The target is a DUF4304 domain-containing protein from Promicromonosporaceae.

Target sequence: MVTAQERFRVVVRERVAPALRSMGMRGSGQTFTLPSETCWAQLGIQRSAFSDREQILFTANLSVVNRVVWARSVAERPNLGAKPTPNTFSMSPERFQERIGRTAGGGDYWWRLSADGHDEDATCDHFLTTIEAYGVPALKREVRSRS

Starting minibinder sequence: SSEEKEKELRKLLEEAGAKVAATFVPLIKKILKEIKEGKDTSKSLKELAKEFEKAVKNFLILLKKKGLEVSEEVKEKATEFFSMMADNYKEKFE

All structures and binding effects here are computed predictions, not experimental measurements.

## Round 1

Problem: What happens when the binder takes E14M in helix 1 and E91W in helix 3?

Solution: Predicted affinity falls sharply, and no reliable pose emerges. Binder E14 forms a salt bridge with target R77, while E91 pairs with target R47 and hydrogen-bonds to its backbone and to Q30. Both replacements remove a charge that complements an arginine, so either could be responsible. The starting design remains the incumbent.

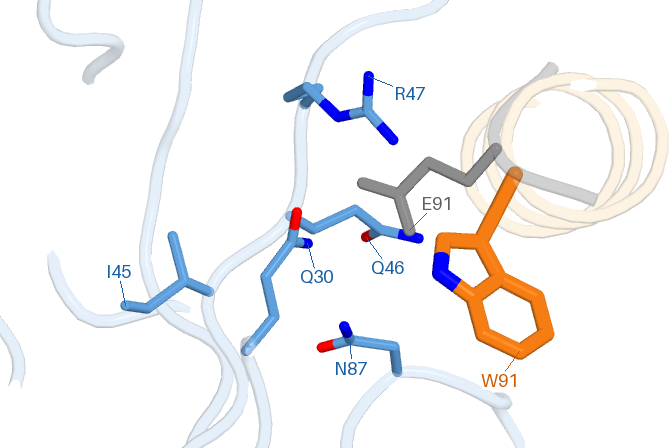
E91W is overlaid on the earlier pose near target Q30 and R47, with the old side chain gray, the new one orange and target residues blue. The close-ups each come from a single predicted structure, whose polar contacts are dashed; the description keeps to bonds found in a majority of the models.

## Round 2

Problem: How do L13M and I35K, both in binder helix 1, fare?

Solution: The calculation strongly disfavors them and finds no convincing complex. In the incumbent, L13 rests on target M91, and I35 on target D52 and R53. Lysine might be repelled by R53, but its effect cannot be separated from methionine's.

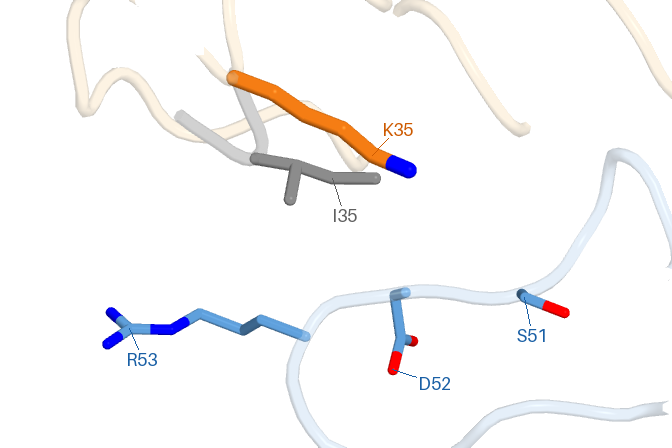
I35K is shown with target S51, D52 and R53.

## Round 3

Problem: What follows from L45F and L48K in binder helix 2, with E80M in helix 3?

Solution: The variant ranks far lower, with an uncertain pose. Both original leucines lie against target F50, whereas E80 only grazes target F89, R99 and R102. Crowding the F50 ring or putting a charge at 48 may spoil that nonpolar contact.

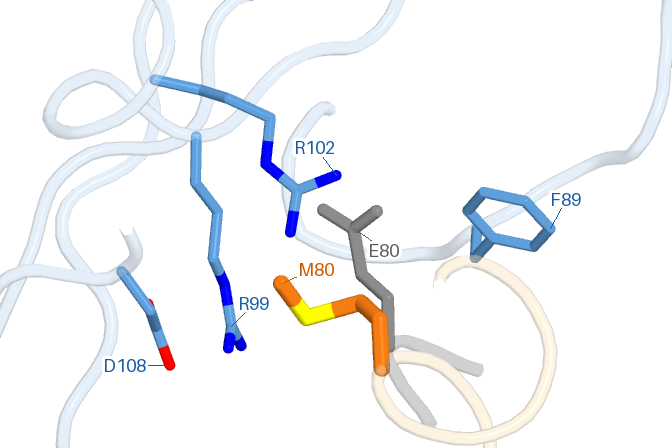
E80M is overlaid on the earlier pose near target F89, R99 and R102.

## Round 4

Problem: Does the binder benefit from I35W, K90M and E91W?

Solution: They are predicted to weaken binding greatly, leaving no dependable pose. Binder K90 hydrogen-bonds to the backbone of target A49 and S51, which methionine's side chain cannot do. Tryptophan again removes the acid facing target R47, and also adds bulk at 35, beside target D52 and R53.

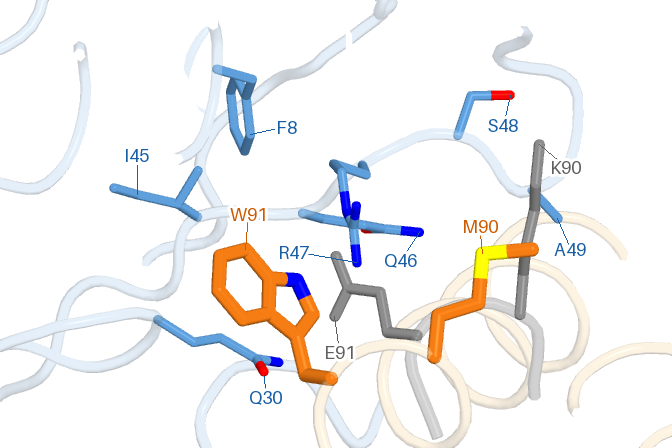
E91W and K90M are shown with target Q30, R47, S48 and A49.

## Round 5

Problem: What about E14Q, with E94S at the binder's C-terminus?

Solution: Predicted affinity drops steeply, and the binder cannot be placed with confidence. Neutral side chains cannot keep the salt bridges from binder E14 to target R77 and from binder E94 to target R47. Either loss might matter.

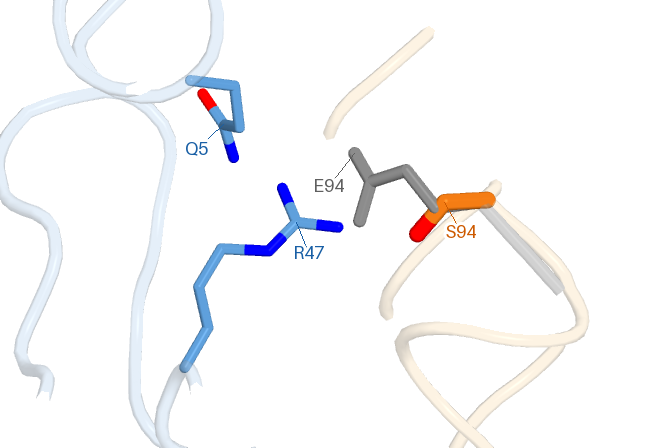
E94S is shown with target Q5 and R47.

## Round 6

Problem: How does the binder respond to I35D and L45K?

Solution: The pair is predicted to strengthen binding greatly and becomes the incumbent. Binder D35 still touches target D52 and R53, but adds hydrogen bonds to Q5 and the R53 backbone. Binder K45 keeps leucine's contact with target F50, hydrogen-bonds to its backbone and forms a salt bridge with D52.

This polar loop seems to reward side chains that both pack and hydrogen-bond. K45 may also offset the repulsion between binder D35 and target D52, though neither replacement is tested alone.

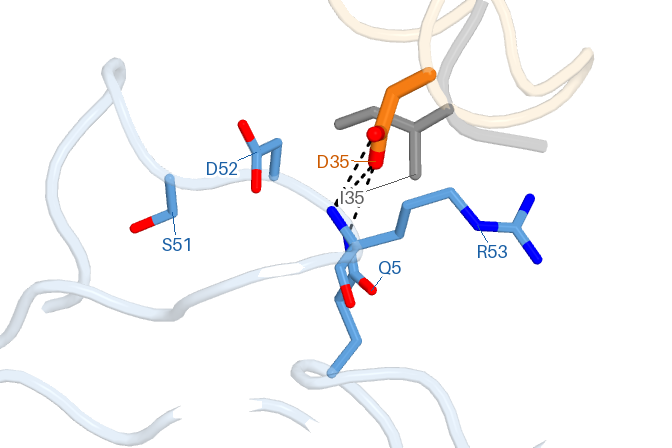
I35D is shown with target Q5, D52 and R53.

## Round 7

Problem: What does R10F do in binder helix 1?

Solution: Predicted affinity is essentially unchanged, so the incumbent stays. R10 touches target M91 and sits near the like-charged R77. Phenylalanine removes that repulsion and spreads across target F89, M91, S92 and P93. Meanwhile, binder N88 loses its hydrogen bonds to target Q46 and N87, so gains and losses may cancel.

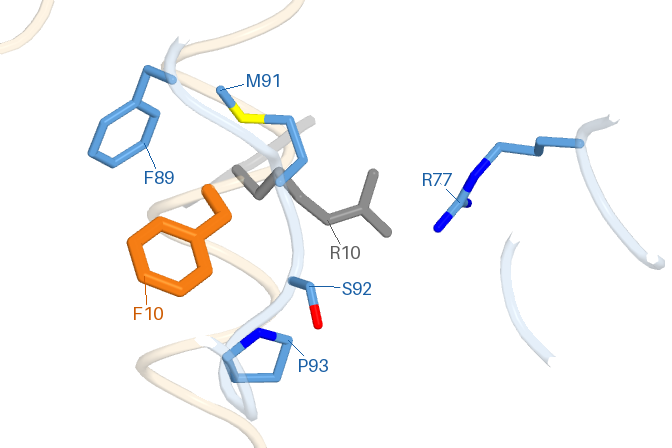
R10F is shown with target R77, F89, M91 and P93.

## Round 8

Problem: How do E3K in binder helix 1 and K77N and A86Q in helix 3 compare?

Solution: The variant ranks higher, and all three are carried forward. Position 3, previously without a steady partner, gains a salt bridge to the target's E94. Binder N77 trades lysine's packing on target M91 for a hydrogen bond to R102, and Q86 rests on target A49, which alanine hardly reached. Any of these could contribute. The gain comes despite the loss of binder N88's hydrogen bonds to target Q46 and N87.

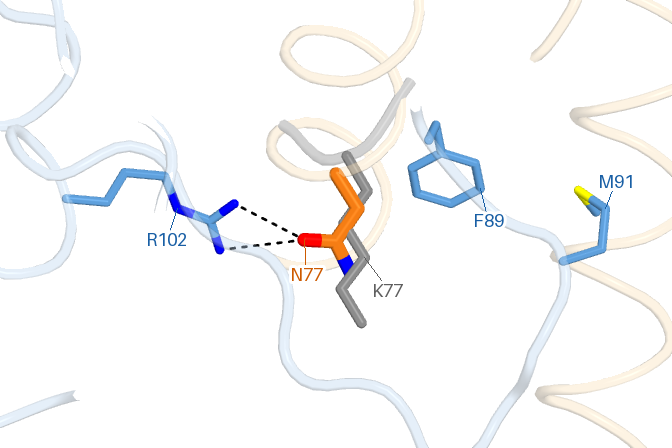
K77N is shown with target F89, M91 and R102.

## Round 9

Problem: What is the effect of A49E, E91D and E94S on the binder?

Solution: They are predicted to destabilize the complex severely. The shorter D91 keeps the salt bridge to target R47 but loses the hydrogen bonds to Q30 and the R47 backbone, suggesting that reach matters as well as charge. Binder S94 gives up its own bridge to R47, and binder E49 still touches target F50 but brings a charge to that ring.

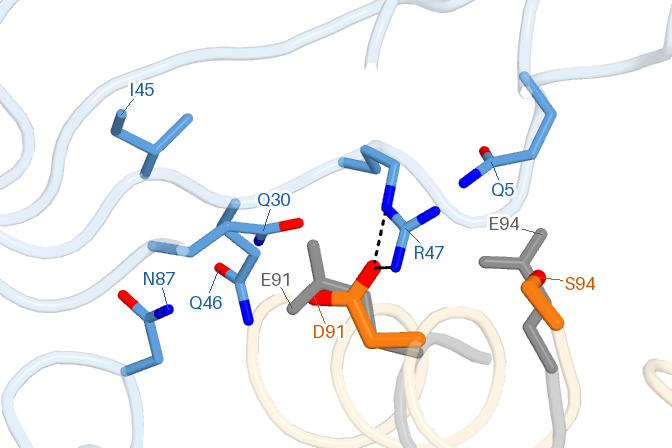
E91D and E94S are shown with target Q5, Q30 and R47.

## Round 10

Problem: Do E73Y, N77I and E91Y suit binder helix 3?

Solution: The calculation heavily disfavors the set. Y91 lies against target R47 without glutamate's salt bridge or hydrogen bonds, a plausible cause. I77 swaps the hydrogen bond to target R102 for packing on F89 and M91. Position 73, which only skimmed R102, now has no steady partner.

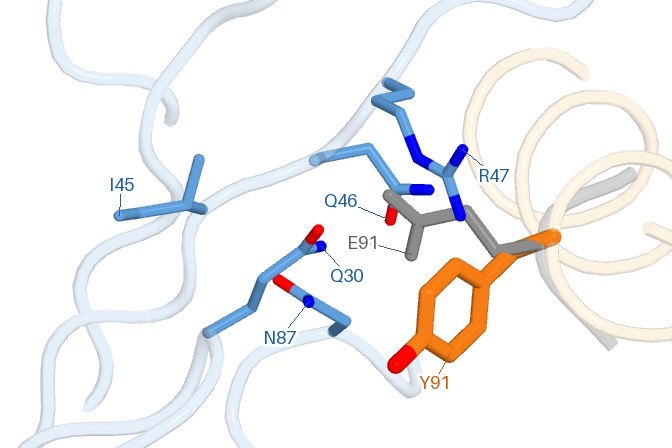
E91Y is shown with target Q30, Q46 and R47.

## Round 11

Problem: Where does a binder with R10Y, K90M and E94A rank?

Solution: It ranks about level with the incumbent, which is retained. Y10 extends arginine's contact with target M91 and S92 to P93. M90 loses its hydrogen bonds to the target backbone but packs against R47 and A49, while A94 loses the bridge to R47. The polar contacts of binder K90 and E94 therefore look dispensable, unless the new packing compensates.

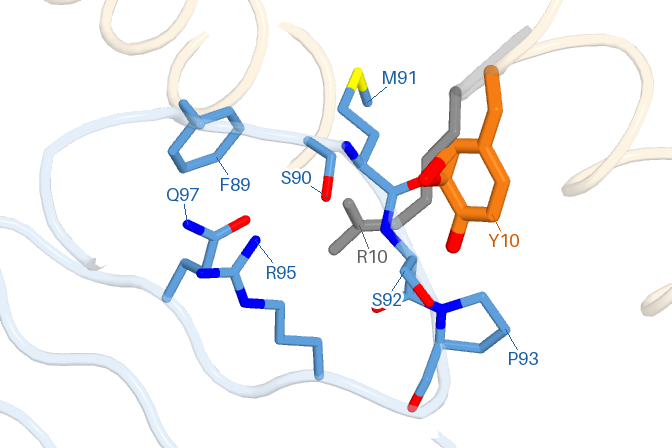
R10Y is shown with target M91, S92 and P93.

## Round 12

Problem: What if the binder takes R10T alone?

Solution: Predicted affinity barely moves, and R10 stays. Threonine keeps the contact with target M91, loses S92 and adds a hydrogen bond to the M91 backbone. Position 10 appears to accept quite different side chains.

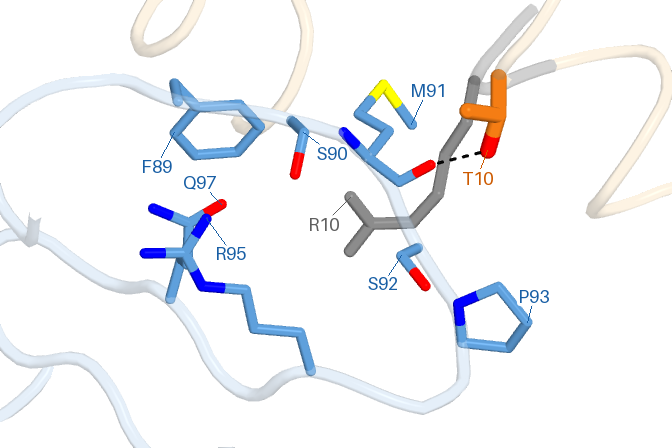
R10T is shown with target M91 and S92.

## Round 13

Problem: How do K39A in a binder loop and E80R in helix 3 fare?

Solution: The calculation shows no real preference, so neither is kept. Position 39 has no steady target contact before or after. Binder E80 packs on target R99 and R102, hydrogen-bonding to the former's backbone and forming a salt bridge with the latter. R80 instead reaches target F89 and the Q97 backbone. That even a charge reversal is tolerated suggests the bridge contributes little overall.

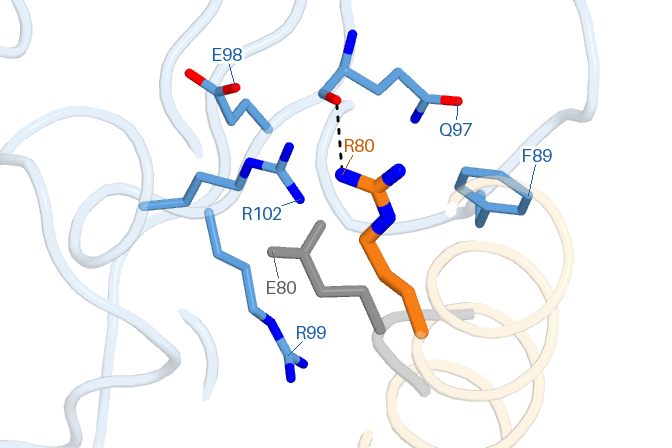
E80R is shown with target F89, Q97, R99 and R102.

## Round 14

Problem: What comes of the binder replacements S83D and E94L?

Solution: Predicted affinity falls a long way, and no trustworthy pose remains. Binder S83 hydrogen-bonds to target R99, which already pairs with binder D87, so another acid might crowd that arrangement. Leucine removes the bridge from binder E94 to target R47, although alanine was tolerated there in round 11. The cause is unresolved.

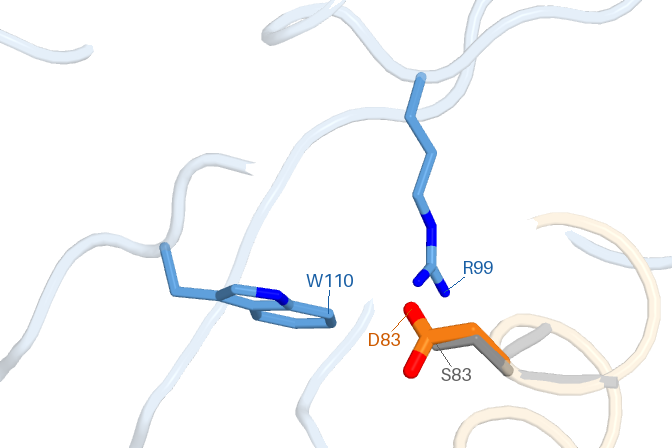
S83D is overlaid on the earlier pose near target R99 and W110.

## Round 15

Problem: How does binder helix 1 take E6F, R10Q and D35L?

Solution: The variant ranks much lower and lacks a credible pose. E6 only brushes target P93, and position 10, beside target M91 and S92, has been permissive. Suspicion falls on L35, whose side chain cannot reproduce aspartate's hydrogen bonding around target Q5 and R53, though it is not tested separately.

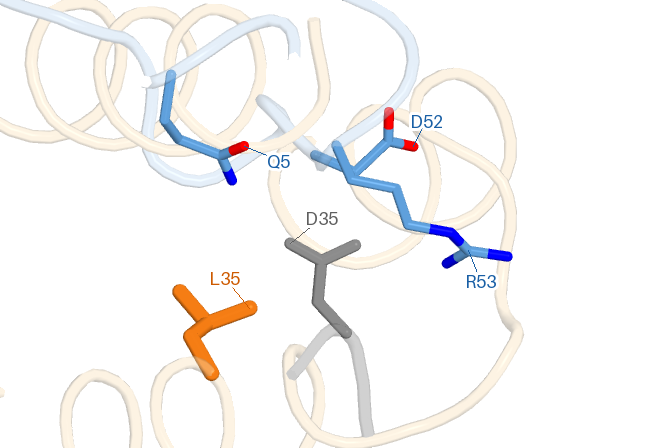
D35L is overlaid on the earlier pose near target Q5, D52 and R53.

## Round 16

Problem: What does E80L do by itself in binder helix 3?

Solution: It is predicted to stabilize the complex and joins the incumbent. Leucine packs on target F89 and R99, giving up glutamate's salt bridge to R102 and hydrogen bond to the R99 backbone. Binder N77 also loses its bond to R102. A nonpolar side chain probably suits the F89 ring and the hydrocarbon stem of R99 better than either charge does. Methionine appeared here in round 3, but other replacements obscure its effect.

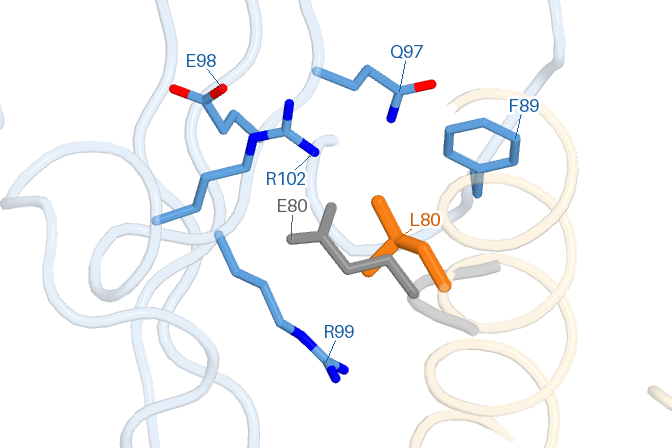
E80L is shown with target F89, R99 and R102.

## Round 17

Problem: Does the binder gain from L48F and E91S?

Solution: The pair is predicted to weaken binding substantially. Binder F48 contacts target F50 just as leucine does. S91, however, scarcely reaches target R47 and loses glutamate's salt bridge and hydrogen bonds, making it the likelier cause.

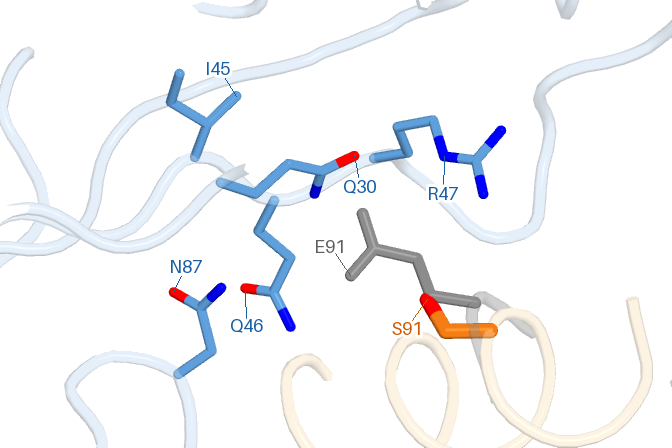
E91S is shown with target Q30, Q46 and R47.

## Round 18

Problem: What results from L9M, K45N and Q86V in the binder?

Solution: The calculation disfavors them by a wide margin. M9 preserves the contact with target M91, and V86 the contact with target A49. N45 still touches target F50 but loses lysine's hydrogen bond to that backbone and its salt bridge to D52. This points to lysine's length and charge, without isolating them.

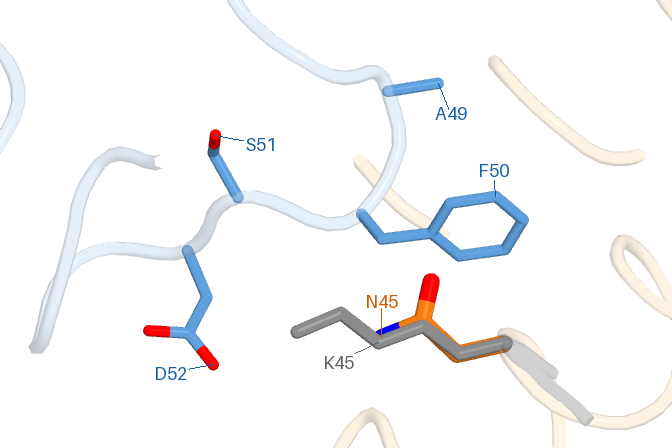
K45N is shown with target F50, S51 and D52.

## The final design

The best design is the incumbent from round 16, carrying E3K, I35D, L45K, K77N, E80L and A86Q. It ranks far higher than the start, and its interface is predicted with confidence.

Final sequence: SSKEKEKELRKLLEEAGAKVAATFVPLIKKILKEDKEGKDTSKSKKELAKEFEKAVKNFLILLKKKGLEVSEEVKENATLFFSMMQDNYKEKFE

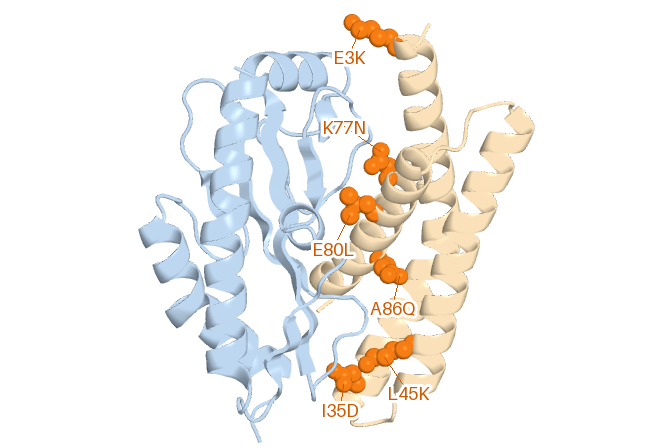
The final complex shows the target in pale blue and the binder in pale orange, with side chains that differ from the start as orange spheres.

## What this target wants

The predictions favor polar partners for the target's loop from R47 to R53. Binder E91 pairs with target R47 and reaches Q30, and every variant that replaces it ranks far lower, though none changes it alone. Binder D35 and K45 together bring the largest predicted gain, hydrogen-bonding to target Q5 and the loop backbone and pairing with D52.

Around target F89 and M91, the predictions favor nonpolar packing from binder L9, L13, L80, F81 and M84, with L80 the only one supported by a single replacement. Binder L48 and A49 likewise cover target F50. The favored design also keeps binder E14, E76 and D87 opposite target R77, R102 and R99, respectively, and S83 hydrogen-bonded to R99. Binder position 10 looks permissive, as do 39 and 90 on weaker evidence.

The predictions argue against shortening or neutralizing binder E91, stripping the polar contacts from D35 or K45, and, more tentatively, neutralizing E14 or placing charges at 48 and 49 against target F50.